Engineer: The target is a barstar (barnase inhibitor) domain-containing protein from Niveibacterium: MSPFQASAGLNGVFRCTTEQATALQRAAEQRRYITAAIDLPRDVSPPTIFEGFASAMRFPEWFGNNWDALADCLSDLSWLDEEGYLIILRGCGRAFPKHEGNWAMLMDILKESAAFWQREGVPFCVLVDEGPQDLPPLPIT

The starting nanobody is: DVQLVESGGGLVQPGGSLRLSCAASESISRFRIMAWYRQGPGEQRELVAVIYNRGSTYYADSVKGRFTISRDNAKNMVYLLMSNLRPEDTAVYYCNRPSKGPWGQGTQVTVSS

A model of the two together, with the target as the first chain:
Amino acid sequence: MSPFQASAGLNGVFRCTTEQATALQRAAEQRRYITAAIDLPRDVSPPTIFEGFASAMRFPEWFGNNWDALADCLSDLSWLDEEGYLIILRGCGRAFPKHEGNWAMLMDILKESAAFWQREGVPFCVLVDEGPQDLPPLPIT
Amino acid sequence: DVQLVESGGGLVQPGGSLRLSCAASESISRFRIMAWYRQGPGEQRELVAVIYNRGSTYYADSVKGRFTISRDNAKNMVYLLMSNLRPEDTAVYYCNRPSKGPWGQGTQVTVSS
Repeated sequence: MSPFQASAGLNGVFRCTTEQATALQRAAEQRRYITAAIDLPRDVSPPTIFEGFASAMRFPEWFGNNWDALADCLSDLSWLDEEGYLIILRGCGRAFPKHEGNWAMLMDILKESAAFWQREGVPFCVLVDEGPQDLPPLPIT
Repeated sequence: DVQLVESGGGLVQPGGSLRLSCAASESISRFRIMAWYRQGPGEQRELVAVIYNRGSTYYADSVKGRFTISRDNAKNMVYLLMSNLRPEDTAVYYCNRPSKGPWGQGTQVTVSS
């Protein structure tokens, strides 16, 4: 039994190792979760964040490309309607110092979305690959 | 499950106005995004307008400037104010979450002289 099955109901935003992200991505795909991998380039700006999420999570063309629209879309996801969600953010470690304000806004939105889905009984897990130490580590392995 | 019931349709002359309502059986505040769709005779259902919980809106080009979507989460209502109506606006109008079925009966809007 894979380590991911033990944490399949996990909701939150966690730092992880690249090996953990790879293993959880594989397990989530086997469970037919929506999995989205988003590469955050070195110059992490709001447009790049919005495009990354819209592309990876197939946001519809009416997506408003702003923070409020992102927050509402992540707490709706009705166009996907799957059993669970796994989001993997990559490249974040080398961008953190330059984009602290945008990073904080994104983290707040993701944490709010995870809390919303927890109340709905739907798995919603965000892995920050090699993320900053102020994020809790992935609880398993 | 949330039940959504559309109302307010009718027969109206070109240039006229109608206000459509969508009543929910329970709170819609948990549904962050709500939409109006329409389906004309022999046509596919098309998106008309979207409203985000935080107030932003989207309109199809064909209705931009003439239609206004709004929501009242306290009353569990979504509205579509339609002004300067044209014969091509004739359709059954539906309220729902984006890209979701199943669809209700809708409310018929007929624009004819």

Numbering runs sequentially along each chain, not by an antibody scheme. How does it sit?

Analyst: All structures and binding effects here are computed, not measured. The binder's Ile33, Leu47, Val50, Tyr52, Tyr58 and Pro98 gather around the target's loop residue Trp62. Binder Arg30, Arg32 and Arg54 form salt bridges with acidic residues on the target's helices.

Engineer: What do Pro98Ile and Ser99Pro do in CDR3?

Analyst: Predicted binding is sharply reduced, and no reliable pose emerges. Originally, Pro98 rests on target Trp62 and hydrogen-bonds through the backbone to target Ser78, while Ser99 touches target Trp79. Shifting the rigid proline may distort the loop.

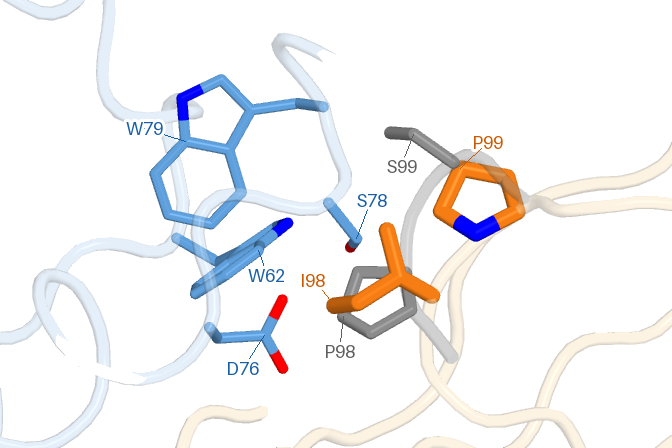
Pro98Ile and Ser99Pro near target Trp62, Ser78 and Trp79, with old side chains gray, new ones orange and target residues blue. These views use one predicted model apiece and draw its polar contacts as dashes; the text goes by what most predictions agree on, which may be fewer bonds.

Engineer: And Tyr52Val with Arg54Tyr, in CDR2?

Analyst: The modelled interface deteriorates badly, leaving the binder's placement uncertain. Tyr52 hydrogen-bonds to the backbone of target Trp62 and Gly64, which valine's side chain cannot do. Arg54 pairs with target Asp68, Asp72 and Glu112, using a charge tyrosine lacks. Either loss could be responsible.

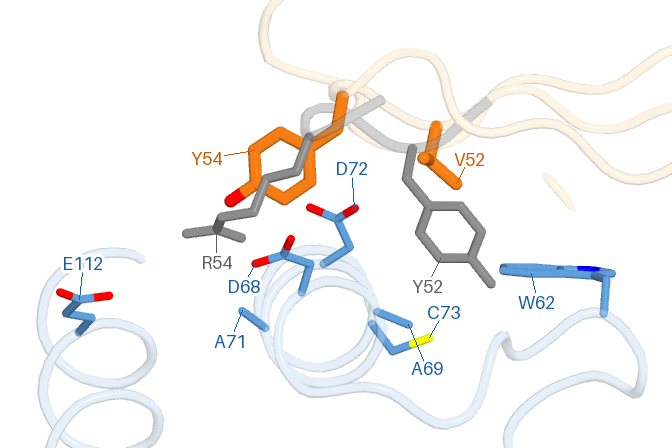
Tyr52Val and Arg54Tyr with target Trp62, Asp68, Asp72 and Glu112.

Engineer: What about Lys100Ser, in CDR3?

Analyst: Predicted binding is essentially unchanged. Neither side chain makes consistent contact with the target, which probably explains the indifference. The starting design remains the incumbent, the one each variant builds on and is compared with.

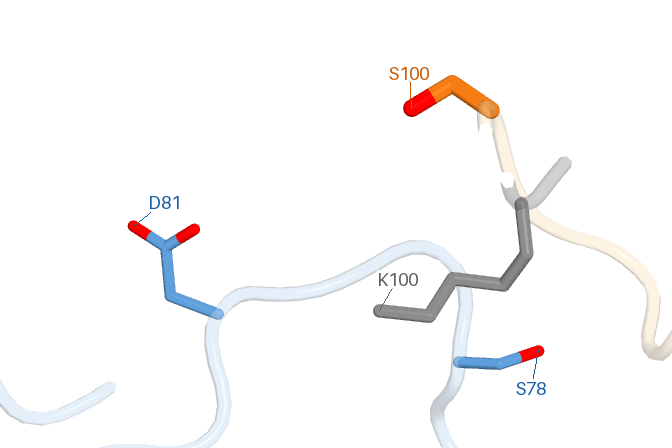
Lys100Ser beside target Ser78 and Asp81.

Engineer: How does CDR1 take Arg32Lys and Ile33Phe?

Analyst: Computed binding goes far down, without a dependable pose. Arg32 lies against target Ser75 and forms a salt bridge with Asp72, while Ile33 nestles among target Trp62, Asp72, Cys73 and Asp76. Lysine keeps the charge, whereas phenylalanine may be too bulky, though this pair cannot separate their effects.

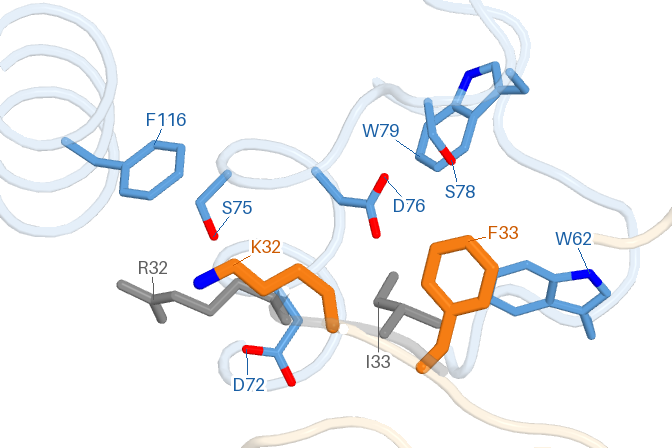
Arg32Lys and Ile33Phe with target Trp62, Asp72, Ser75 and Asp76.

Engineer: Suppose Arg32Lys comes with Tyr52Ile instead?

Analyst: Predicted affinity decreases steeply, and the binder has no clear placement. Isoleucine lacks Tyr52's hydroxyl and the flat ring that lies against target Trp62, Ala69 and Asp72, a plausible cause.

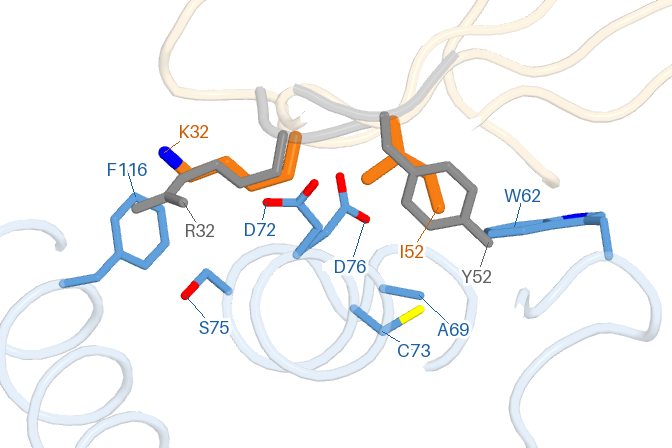
Tyr52Ile and Arg32Lys with target Trp62, Ala69, Asp72 and Ser75.

Engineer: And Arg30Lys in CDR1 with Tyr52Leu?

Analyst: The pair is expected to reduce affinity greatly, again with no trustworthy pose. Lysine could in principle keep Arg30's salt bridge to target Glu120, but leucine cannot supply tyrosine's hydrogen bonds, so suspicion falls on position 52.

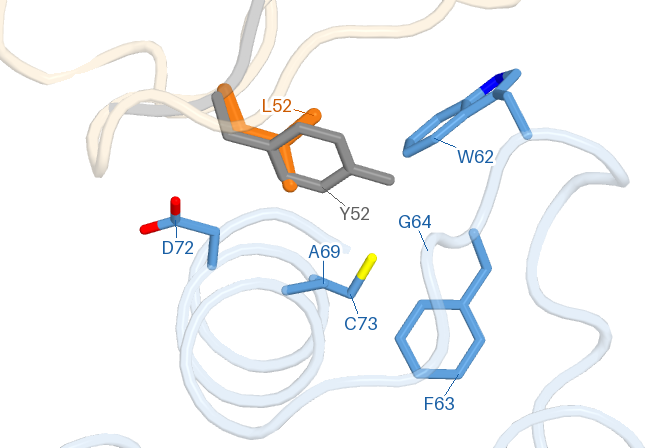
Tyr52Leu with target Trp62, Gly64, Ala69 and Asp72.

Engineer: What happens with Arg32Lys and Ser99Gly?

Analyst: The modelled interface improves, making this the incumbent. Lys32 gives up the salt bridge to target Asp72 but still lies against Asp72 and Ser75, and adds Phe116, whose ring suits lysine's hydrocarbon stretch. Gly99 leaves target Trp79 and only grazes Ser78. Neither change earns sole credit, but lysine's acceptability here points toward Phe33 and Ile52 as the earlier problems.

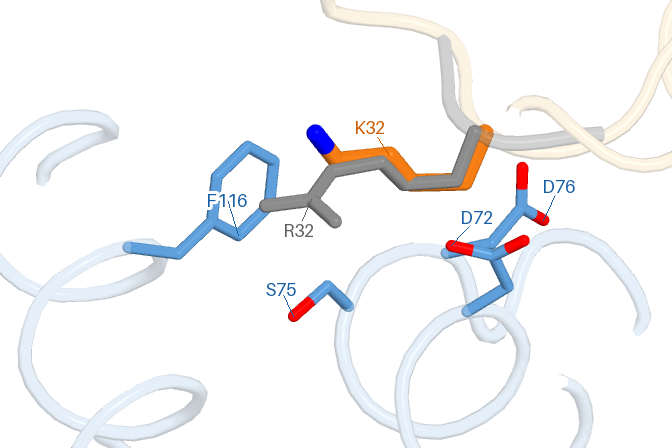
Arg32Lys with target Asp72, Ser75, Asp76 and Phe116.

Engineer: What does Arg97Ser do in CDR3?

Analyst: Computed binding goes down drastically, and no convincing pose remains. In the incumbent, Arg97 forms a salt bridge with target Asp76 and leans on Ser78. Serine is short and neutral, so this lone change suggests that the reach and charge matter.

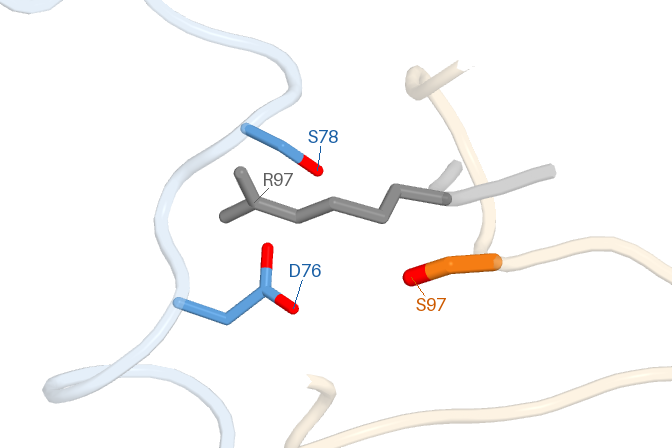
Arg97Ser with target Asp76 and Ser78.

Engineer: And reversing a charge, with Lys32Asp?

Analyst: Predicted binding is severely reduced, with the placement unresolved. Lys32 rests on target Asp72, Ser75 and Phe116. Aspartate loses that reach and would bring negative charge to an acidic helix, probably causing repulsion.

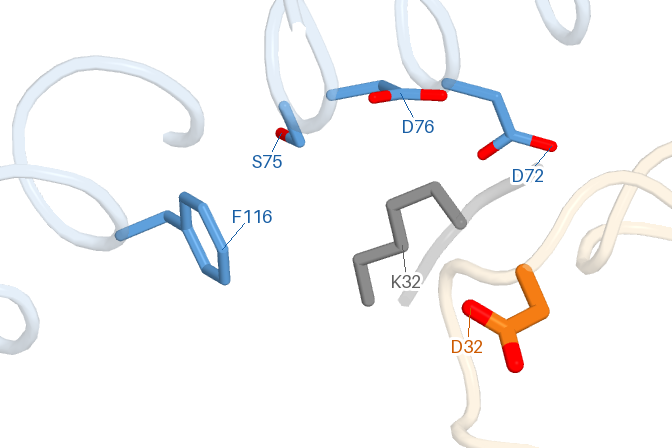
Lys32Asp with target Asp72, Ser75, Asp76 and Phe116.

Engineer: How about Asn53Tyr, in CDR2?

Analyst: Predicted affinity increases, and Tyr53 is carried forward. Both residues make a backbone hydrogen bond to target Asp72, and the ring adds no contact of its own. Elsewhere, binder Arg30 regains its salt bridge with target Glu120, so the benefit may be indirect, through loop positioning.

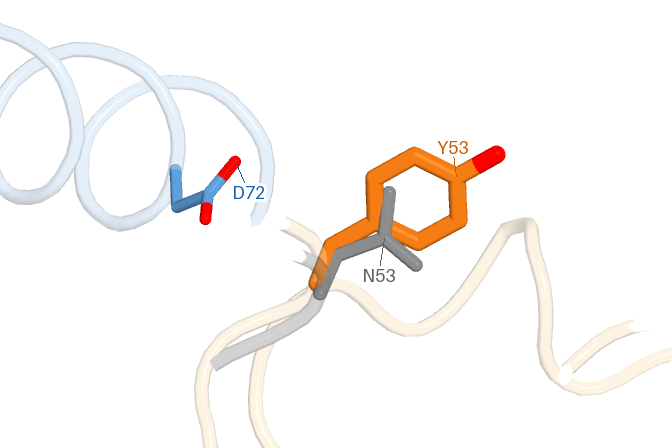
Asn53Tyr beside target Asp72.

Engineer: Then Ile33Leu with Tyr53Trp?

Analyst: The modelled interface deteriorates. Leu33 keeps the incumbent's packing on target Trp62, Cys73, Asp76 and Trp79, and its backbone hydrogen bond to Asp76. Trp53 keeps the bond to target Asp72, and binder Arg30 even gains packing on target Phe116 and Glu120. These contacts don't explain the decline.

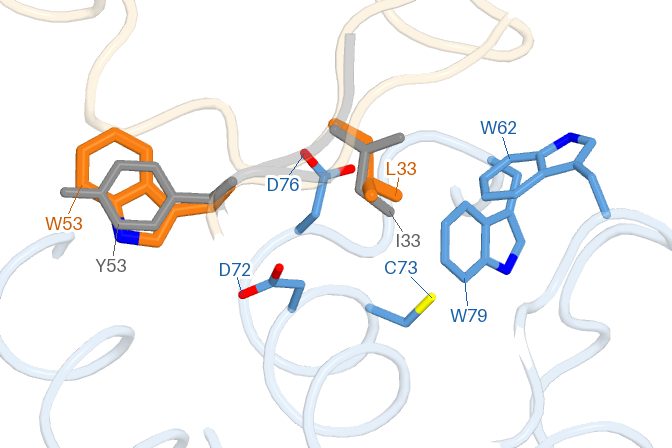
Ile33Leu and Tyr53Trp with target Trp62, Asp72, Cys73, Asp76 and Trp79.

Engineer: What of Val50Ala and Tyr52Met, in CDR2?

Analyst: They are expected to reduce affinity heavily, and the pose becomes unreliable. Both original residues press against target Trp62. Alanine offers less surface, while methionine lacks tyrosine's ring and hydroxyl. Every replacement of Tyr52 so far fares this way, though always alongside another change.

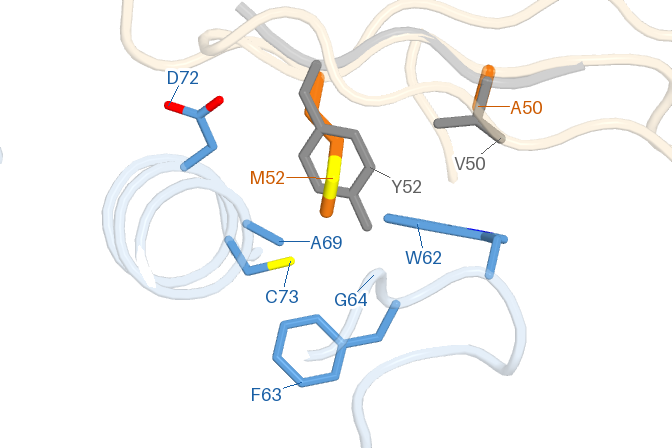
Tyr52Met and Val50Ala, overlaid on the incumbent's pose, with target Trp62, Gly64, Ala69 and Asp72.

Engineer: And Arg30Ile with Tyr58Phe in CDR2?

Analyst: Computed binding goes down. Ile30 only brushes target Phe116 and Glu120, losing the salt bridge, and binder Lys32 slips off target Asp72. Phe58 still meets target Trp62, so the lost charge is the likelier cause, although the missing hydroxyl could contribute.

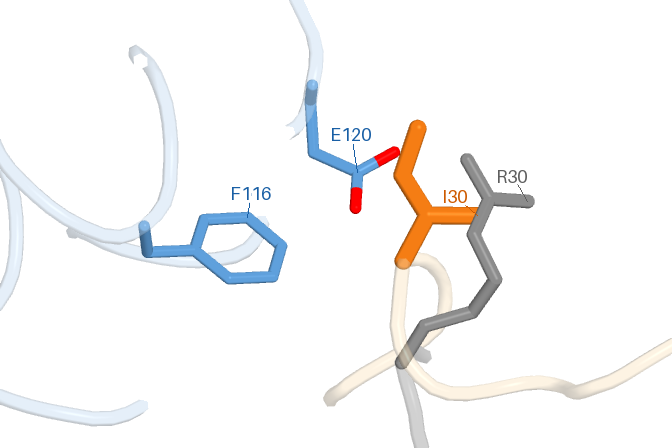
Arg30Ile with target Phe116 and Glu120.

Engineer: What about Ile33Leu with Val50Ile?

Analyst: Predicted affinity decreases. Ile50 stays on target Trp62, as valine does, while Leu33 loses target Cys73 but holds its other contacts. Both leucine variants trail the incumbent, hinting that isoleucine's branching fits position 33 better, though neither isolates it.

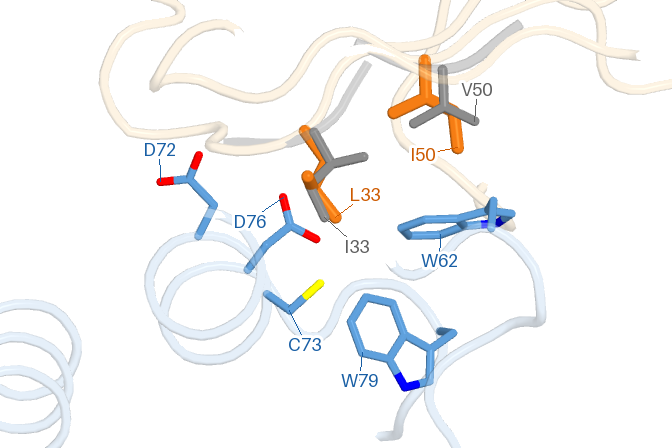
Ile33Leu and Val50Ile with target Trp62, Cys73, Asp76 and Trp79.

Engineer: How does Arg30Lys fare with Ser56Asp in CDR2?

Analyst: Predicted binding is improved, and both changes stay. Lys30 preserves the salt bridge to target Glu120 and adds packing on Phe116. Where Ser56 only skims target Asn66, Asp56 hydrogen-bonds to it, as suits a carboxylate beside an amide. Binder Lys32 gains contact with target Asp76, Ile33 trades target Cys73 for Asp72, and Arg54 loses its salt bridge to target Asp68. Either change could drive the gain.

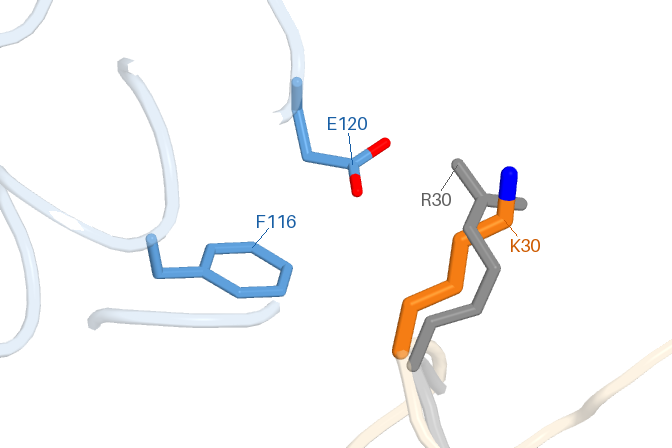
Arg30Lys with target Phe116 and Glu120.

Engineer: Which design is best overall?

Analyst: That last variant, carrying Arg30Lys, Arg32Lys, Asn53Tyr, Ser56Asp and Ser99Gly. Its interface is confidently modelled, and predicted binding is greatly improved over the start.

Its sequence is: DVQLVESGGGLVQPGGSLRLSCAASESISKFKIMAWYRQGPGEQRELVAVIYYRGDTYYADSVKGRFTISRDNAKNMVYLLMSNLRPEDTAVYYCNRPGKGPWGQGTQVTVSS

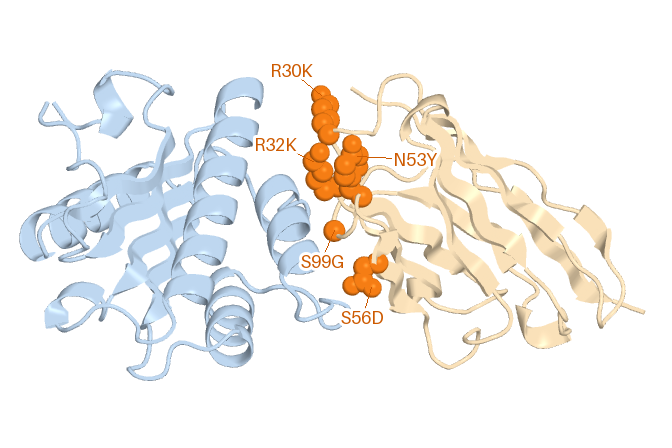
The final complex, target pale blue and binder pale orange, with side chains that differ from the start as orange spheres.

Engineer: So what does this target want from a binder?

Analyst: The predictions favor a close-fitting hydrophobic cluster around target Trp62: binder Ile33, Leu47, Val50, Tyr58, Pro98 and especially Tyr52, which also hydrogen-bonds to the target's backbone. They favor long, positive side chains facing the acidic helices: binder Arg97 at target Asp76, Arg54 at target Asp72 and Glu112, Lys30 at target Glu120, and Lys32 along target Asp72, Asp76 and Phe116. Binder Tyr53 helps, perhaps indirectly, and the best design also has Gly99 and a hydrogen-bond acceptor at 56, facing target Asn66.

The clearest things to avoid in the binder are aspartate at 32 and serine at 97. Paired changes also argue against replacing Tyr52 with non-aromatic residues, reshaping Ile33, moving the CDR3 proline, or removing the charge at 30 or 54.